Designing a minibinder against a BolA family transcriptional regulator

The target was a BolA family transcriptional regulator from Gammaproteobacteria: MDPQQIEAILNDNLPLSFVKADGDGSHFQVIAVGDCFDGVSRIKKQKMIYGPLQEHISSGALHALTIKTFTEAQWQKDKKLMFPDLG

The starting binder was: MTREEILDKAVDEAVKILKKYKKEHKEEGEDYEEYLENAMYEMAKQGQADPAFDFLVELFEKMDKGELTGKQTLELFEIYDEAAERAIKKLQ

Folding the sequences together gives this model.
Amino acid sequence: MDPQQIEAILNDNLPLSFVKADGDGSHFQVIAVGDCFDGVSRIKKQKMIYGPLQEHISSGALHALTIKTFTEAQWQKDKKLMFPDLG
Amino acid sequence: MTREEILDKAVDEAVKILKKYKKEHKEEGEDYEEYLENAMYEMAKQGQADPAFDFLVELFEKMDKGELTGKQTLELFEIYDEAAERAIKKLQ
Repeated sequence: MDPQQIEAILNDNLPLSFVKADGDGSHFQVIAVGDCFDGVSRIKKQKMIYGPLQEHISSGALHALTIKTFTEAQWQKDKKLMFPDLG
Repeated sequence: MTREEILDKAVDEAVKILKKYKKEHKEEGEDYEEYLENAMYEMAKQGQADPAFDFLVELFEKMDKGELTGKQTLELFEIYDEAAERAIKKLQ
């Protein structure tokens, strides 16, 4: 499984303004930005990302996933400090 | 601890938490997920939770650090969700 497949699945299932996946074929890091996360609990935000990917996780195509979620406002504040490579 | 032992203890703790929050929050506080999650972390920080709840908090922290596999994370969600569902049913 590759990062672009992860990005496509998440964009198709969640109303995200931005998604970026990166990884080595089995371990992936995902950044997901959208106001769908506003007022949502920490565990529920993780479930929102894991849900669309569940079959790929169960099959073993996706072994491990690390997720960071942001509202749009949080993203504008934090992106320069935490992810300078994203611009 | 086995999965069922973790689950049984987590249900008992969730019942206690949700009873307390229902008494203190009379609004549309049927959003058990937010209340249970916040209480779980607060009790673990204060050292006042059953060891099964401390263990669940540890697993969620490992999830955040990328130290769980995806399969382990899905199982963690299942245990947590089942405990919450059973606790809510006991309060109805």

All structures and binding outcomes here were predicted by computation, not measured.

With the replacement p.Glu27Pro, predicted binding stayed where it was. Neither side chain at this binder loop position made steady contact with the target. Although some contacts shifted elsewhere, the starting binder remained the parent, the design on which further replacements were made.

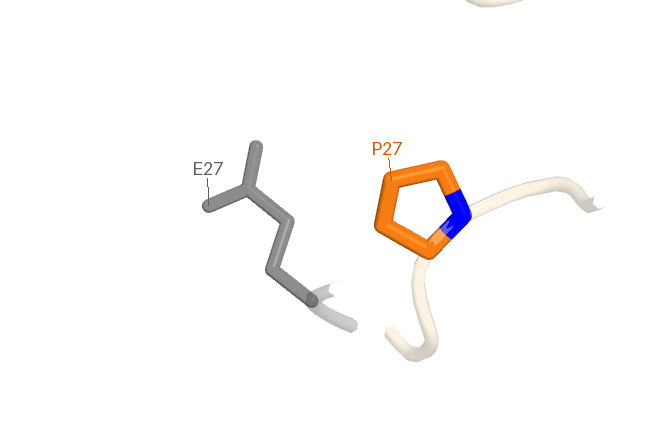
The p.Glu27Pro site, with the old binder overlaid on the new pose and no target residue near enough to draw; close-ups show old side chains gray, new ones orange and target residues blue. These views use one predicted model apiece and draw its polar contacts as dashes; a bond that most other predictions lack is treated as absent in the text.

The binder bearing p.Glu61Tyr+p.Phe77Tyr was predicted to underperform the parent by far. No reliable complex emerged. Glu61 had only grazed target Arg42, whereas Phe77 in helix 4 had nestled among target Ile43, Gln46, Lys47 and Tyr50. A hydroxyl may be hard to bury there, but neither replacement was tested alone.

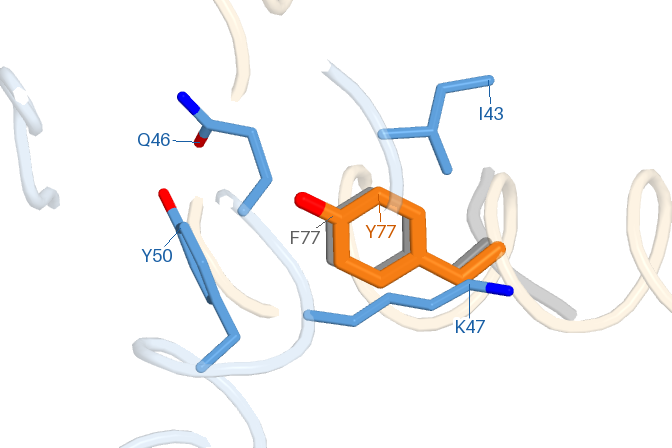
p.Phe77Tyr with target Ile43, Gln46, Lys47 and Tyr50.

When p.Asp64Glu was introduced, predicted affinity rose. Both acids formed a salt bridge from helix 3 to target Arg42, so the longer glutamate probably reached its partner more comfortably. This design became the parent.

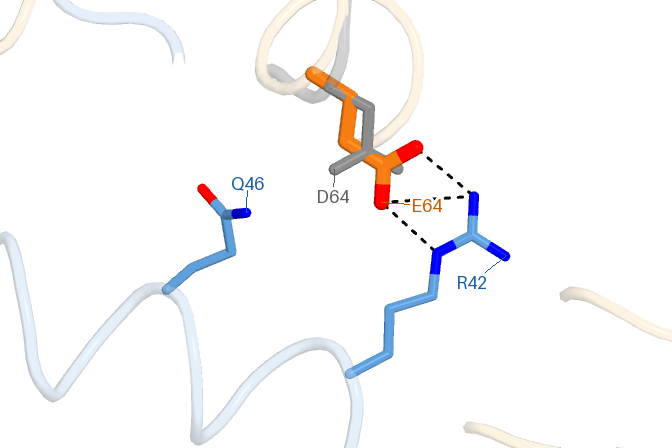
p.Asp64Glu with target Arg42 and Gln46.

With p.Glu13Lys in place, modelled binding was weaker than the parent's. Neither residue at this helix 1 position engaged the target steadily, so the contacts did not explain the cost of reversing the charge.

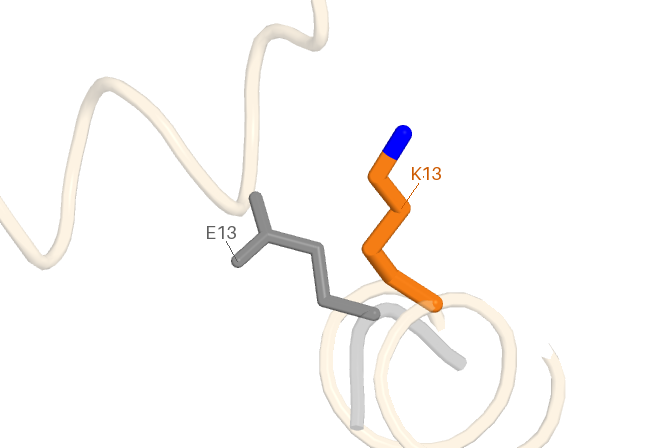
p.Glu13Lys, with the old binder overlaid on the new pose and no target residue in range.

The p.Lys71Pro variant sharply reduced predicted binding. Lys71, near the start of helix 4, had rested against target Ile57 and Ser58, but proline reached only Ile57. Its rigid ring may also have disturbed the backbone beside binder Gly70, which formed a main-chain hydrogen bond with target His63.

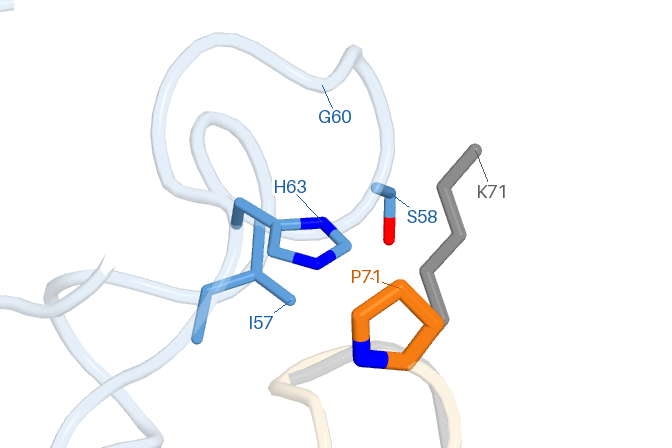
p.Lys71Pro with target Ile57, Ser58, Gly60 and His63.

For p.Glu37Gly+p.Lys71Glu, predicted binding got worse. Glu37 in helix 2 had hydrogen-bonded to target Ser41 and the backbone of Arg42 and Ile43, while glycine merely brushed Ser41. Glu71 kept little of the lysine's contact with target Ile57 and Ser58. Either replacement could have been responsible, and a new salt bridge from binder Glu34 to target Lys44 did not compensate.

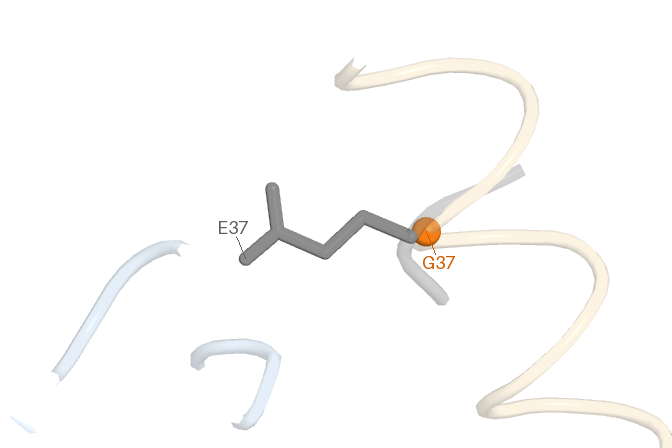
p.Glu37Gly, with the old binder overlaid on the new pose and no target residue close enough to show.

The design carrying p.Glu37Lys+p.Phe60Ile+p.Thr69Val+p.Asp81Tyr fell far below the parent in predicted binding. It could not be placed reliably on the target. Lysine would have brought positive charge toward target Arg42, and tyrosine could not reproduce the Asp81 salt bridge to target Lys47. Phe60 and Thr69 had touched target Ile43 and His63, respectively, so each replacement was a suspect.

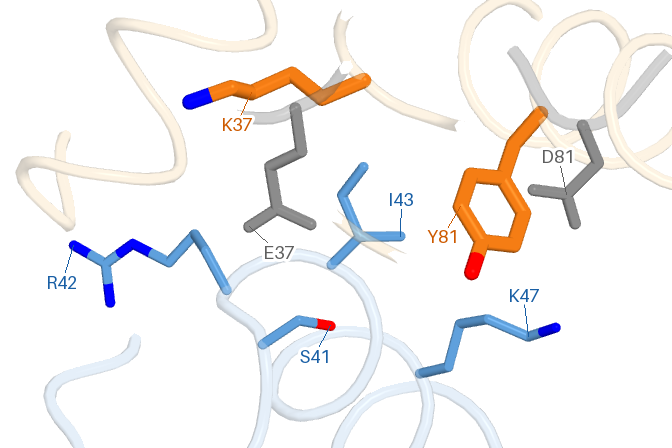
p.Glu37Lys and p.Asp81Tyr with target Ser41, Arg42, Ile43 and Lys47.

When p.Leu74Gln was introduced, predicted affinity fell steeply. Leu74 in helix 4 had lain against target Tyr50, Gln54 and Ile57. Glutamine still touched Ile57 and hydrogen-bonded to the Gln54 backbone, but lost Tyr50. A polar bond was apparently a poor exchange for leucine's hydrophobic fit.

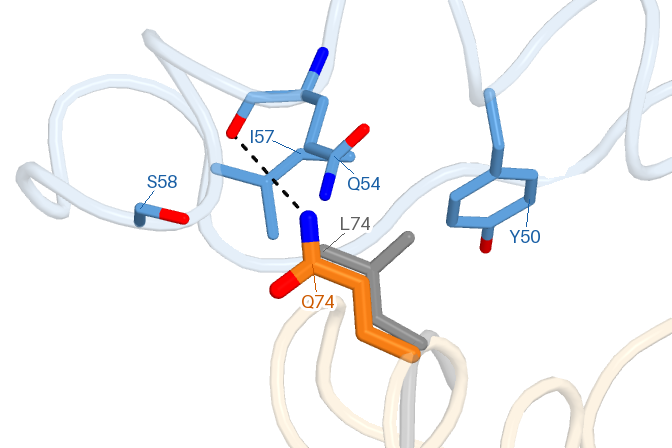
p.Leu74Gln with target Tyr50, Gln54, Ile57 and Ser58.

With p.Gly66Asn+p.Asp81Trp in place, modelled binding was much weaker than the parent's. Asparagine pressed against target Thr66, which the loop glycine had only skimmed. Tryptophan lay against target Lys47 without aspartate's salt bridge. Losing that charge pair or the loop's flexibility may have outweighed the added contact.

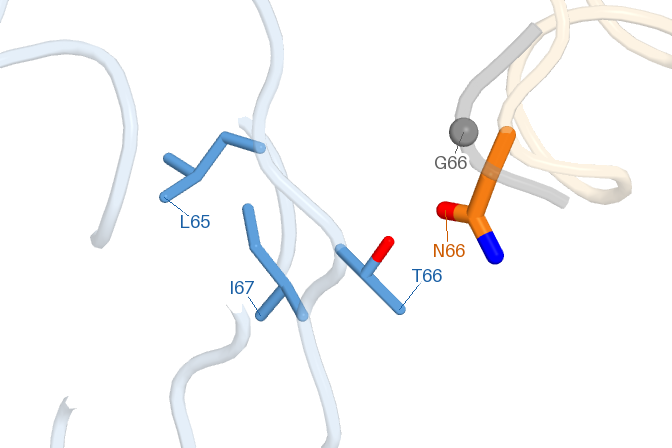
p.Gly66Asn with target Leu65, Thr66 and Ile67.

The p.Asp54Ala+p.Thr73Val+p.Glu78Lys+p.Tyr80Trp variant improved predicted binding. Binder positions 54 and 78 had no steady target contact before or after. Val73 kept threonine's contact with target Tyr50, and Trp80 kept tyrosine's with target Ile43. More nonpolar surface plausibly suited both partners, although no single replacement could be credited. The whole set was carried forward.

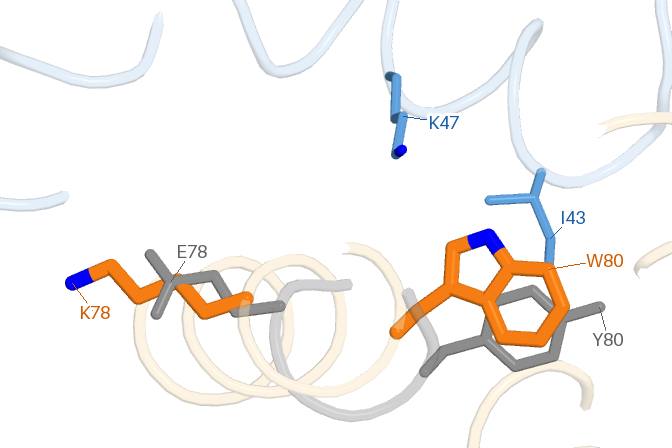
p.Tyr80Trp and p.Glu78Lys with target Ile43 and Lys47.

In the case of p.Tyr41Ser+p.Phe60Leu+p.Val73Thr+p.Asp81Tyr, predicted binding got worse. The small serine lost the contacts that binder Tyr41 had made with target Arg42 and Ile43, and Tyr81 only grazed target Lys47. Leu60 and Thr73 still met target Ile43 and Tyr50, respectively. The missing ring and salt bridge were the likeliest causes.

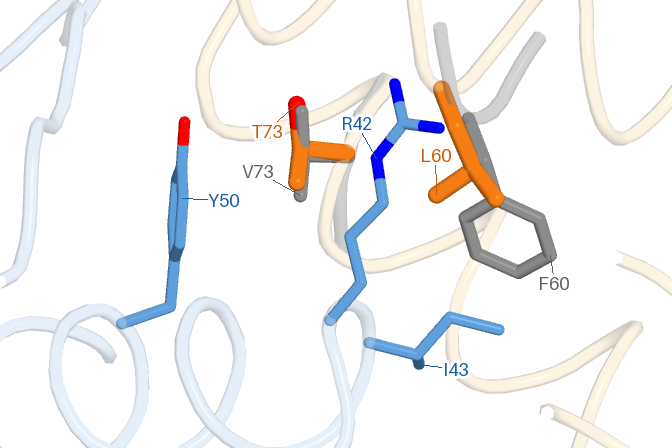
p.Phe60Leu and p.Val73Thr with target Arg42, Ile43 and Tyr50.

The binder bearing p.Phe60Lys was predicted to underperform the parent by a wide margin. A helix 3 ring that had covered target Ile43 became a positive charge beside target Arg42. Binder Tyr41 also lost hold of both residues. Charge repulsion and lost hydrophobic contact probably acted together.

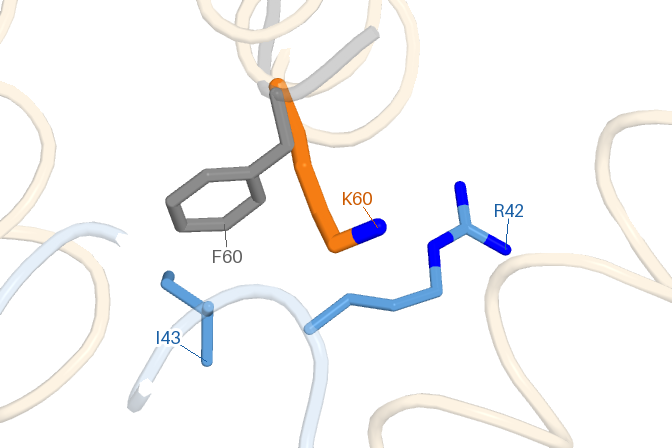
p.Phe60Lys with target Arg42 and Ile43.

When p.Glu64Asp+p.Leu74Glu was introduced, predicted affinity fell. The shorter Asp64 made no salt bridge to target Arg42 in this model, and Glu74 scarcely reached target Gln54 and Ile57, where leucine had sat. Both changes echoed the earlier single replacements, which had favored glutamate at binder position 64 and leucine at 74.

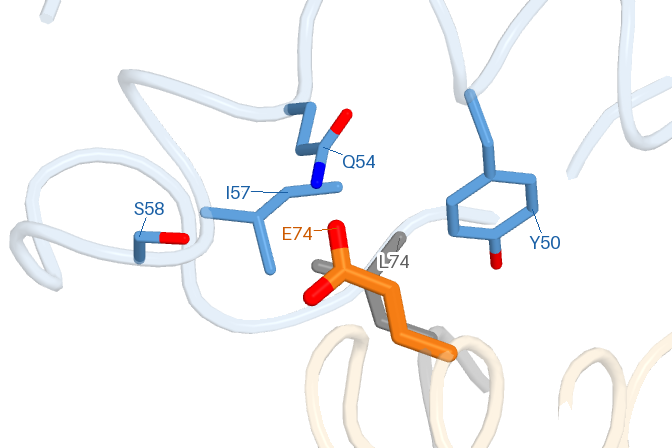
p.Leu74Glu with target Tyr50, Gln54, Ile57 and Ser58.

With p.Leu59Gln in place, modelled binding was stronger than the parent's. Neither residue at this helix 3 position touched the target steadily, leaving the gain unexplained by contacts. This design became the parent.

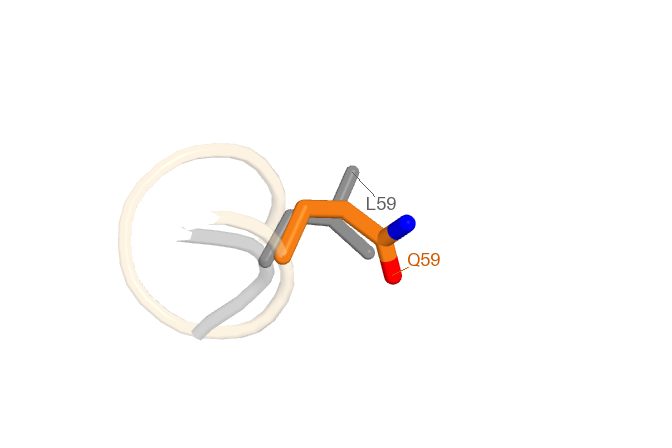
p.Leu59Gln, with no target residue near enough to draw.

The p.Glu64Asp+p.Gly70Met+p.Leu74Val+p.Asp81Glu variant greatly reduced predicted binding. Met70 kept the backbone bond to target His63 and spread across target Tyr50, Ile57 and Leu62 through Leu65, while Glu81 preserved the salt bridge to target Lys47. However, Asp64 lost the bridge to target Arg42, Val74 hardly reached target Gln54 and Ile57, and binder Lys71 left target Ile57 and Ser58. Extensive new contact at one position did not make up for the losses around it.

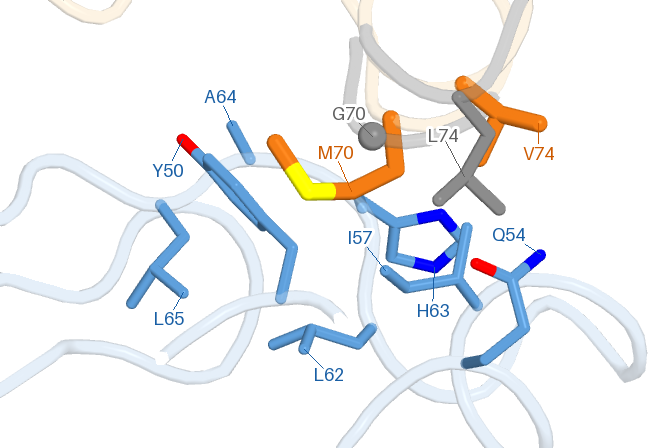
p.Gly70Met and p.Leu74Val with target Tyr50, Gln54, Ile57 and Leu62 through Leu65.

For p.Glu37Ala, predicted binding stayed about the same, and the parent was kept. Alanine touched target Ile43 but gave up all of glutamate's hydrogen bonds. Binder Glu34 now hydrogen-bonded to target Ser41 and contacted target Lys44, perhaps compensating. The Glu37 bonds thus appeared dispensable, and their loss alone was unlikely to explain the earlier glycine design.

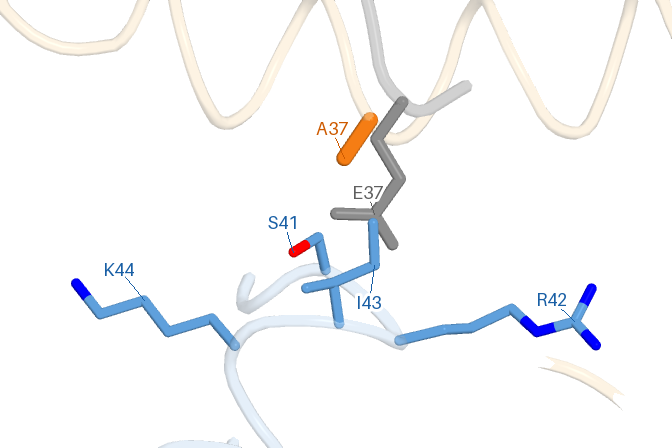
p.Glu37Ala with target Ser41, Arg42, Ile43 and Lys44.

The binder bearing p.Glu34His+p.Glu37Asn+p.Met40Trp+p.Leu68Trp was predicted to fare far worse than the parent. His34 and Asn37 only brushed target Ser41, which both glutamates had contacted. Trp40 lost methionine's faint contact with target Ile43, and Trp68, like leucine, just skimmed target Ala64. Removing both acids may have left no substitute beside this basic patch, though the bulky tryptophans could also have contributed.

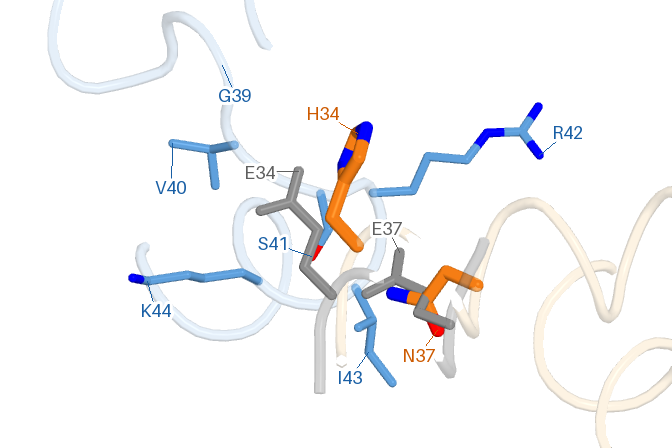
p.Glu37Asn and p.Glu34His with target Gly39 through Lys44.

When p.Met63Asp+p.Lys71Asp+p.Trp80Tyr+p.Asp81Glu was introduced, predicted affinity dropped sharply. No dependable complex was obtained. Met63 had lain against target Gln46, and Lys71 against target Ile57 and Ser58, contacts that short, charged aspartates would probably struggle to replace. The changes facing target Ile43 and Lys47 were more conservative, but their share was unknown.

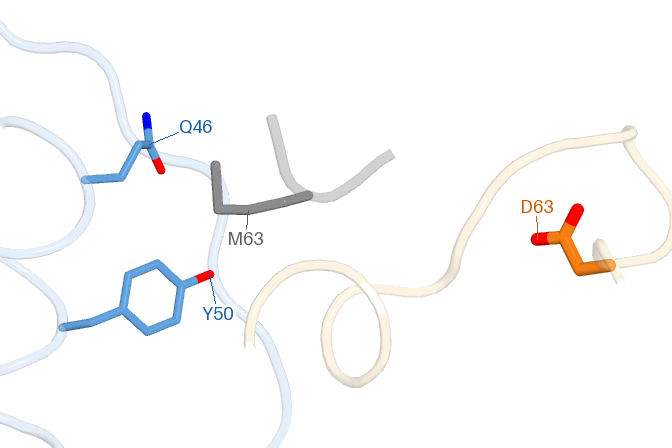
p.Met63Asp with target Gln46 and Tyr50, the variant overlaid on the earlier design's pose.

With p.Glu34Asp+p.Leu68Ile in place, modelled binding was stronger than the parent's. Glu34 had rested against target Ser41, whereas Asp34 formed a salt bridge with target Lys44, as did binder loop residue Asp31. Ile68, like leucine, only grazed target Ala64. The new charge pairs were the likelier explanation, although the replacements were not separated. Both were kept.

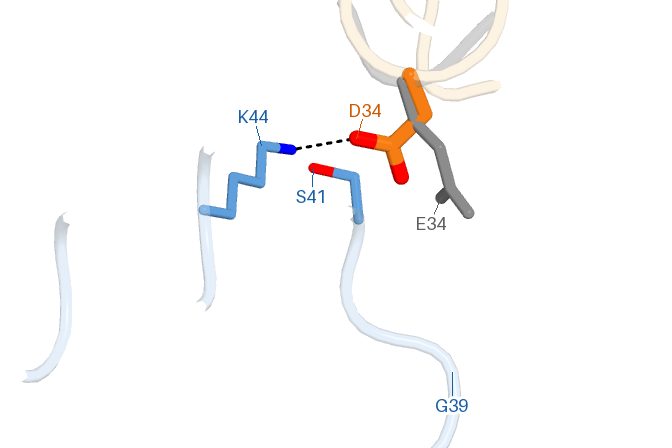
p.Glu34Asp with target Gly39, Ser41 and Lys44.

This last design was the best overall, with a confidently modelled interface and predicted binding far better than at the start. It carried p.Glu34Asp+p.Asp54Ala+p.Leu59Gln+p.Asp64Glu+p.Leu68Ile+p.Thr73Val+p.Glu78Lys+p.Tyr80Trp.

Its sequence was: MTREEILDKAVDEAVKILKKYKKEHKEEGEDYEDYLENAMYEMAKQGQADPAFAFLVEQFEKMEKGEITGKQVLELFKIWDEAAERAIKKLQ

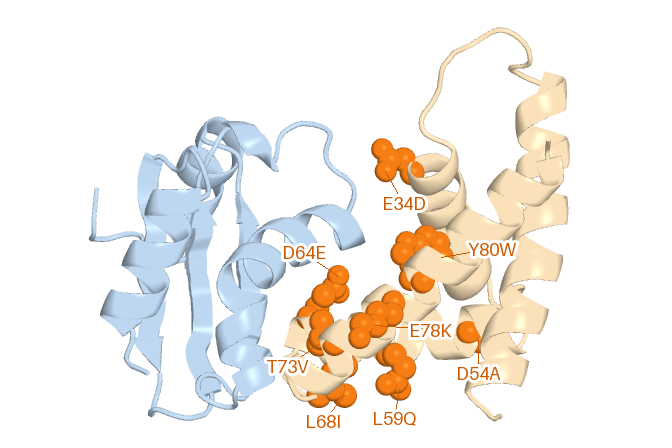
The final complex, with the target pale blue, the binder pale orange and side chains differing from the start as orange spheres.

Overall, the predictions favored a hydrophobic center flanked by acids. Binder Tyr41, Phe60, Phe77 and Trp80 surrounded target Ile43 with aromatic rings, and Met63 met target Gln46. Nonpolar Val73 and Phe77 lay against target Tyr50, while Leu74 and the long Lys71 side chain covered target Ile57. Binder Thr69 and the Gly70 backbone held target His63.

The target's basic residues were best matched by carboxylates: binder Glu61 and Glu64 for Arg42, Asp31 and Asp34 for Lys44, and Glu33 and Asp81 for Lys47. Reach seemed to matter, with glutamate preferred at binder position 64, whereas Glu37 could give way to alanine.

The predictions most clearly disfavored lysine at binder position 60, proline at 71 and glutamine at 74. On weaker evidence from combined replacements, they also argued against a charged or smaller residue at 74, acids at 71, aromatics at 81, and removing both acids at 34 and 37.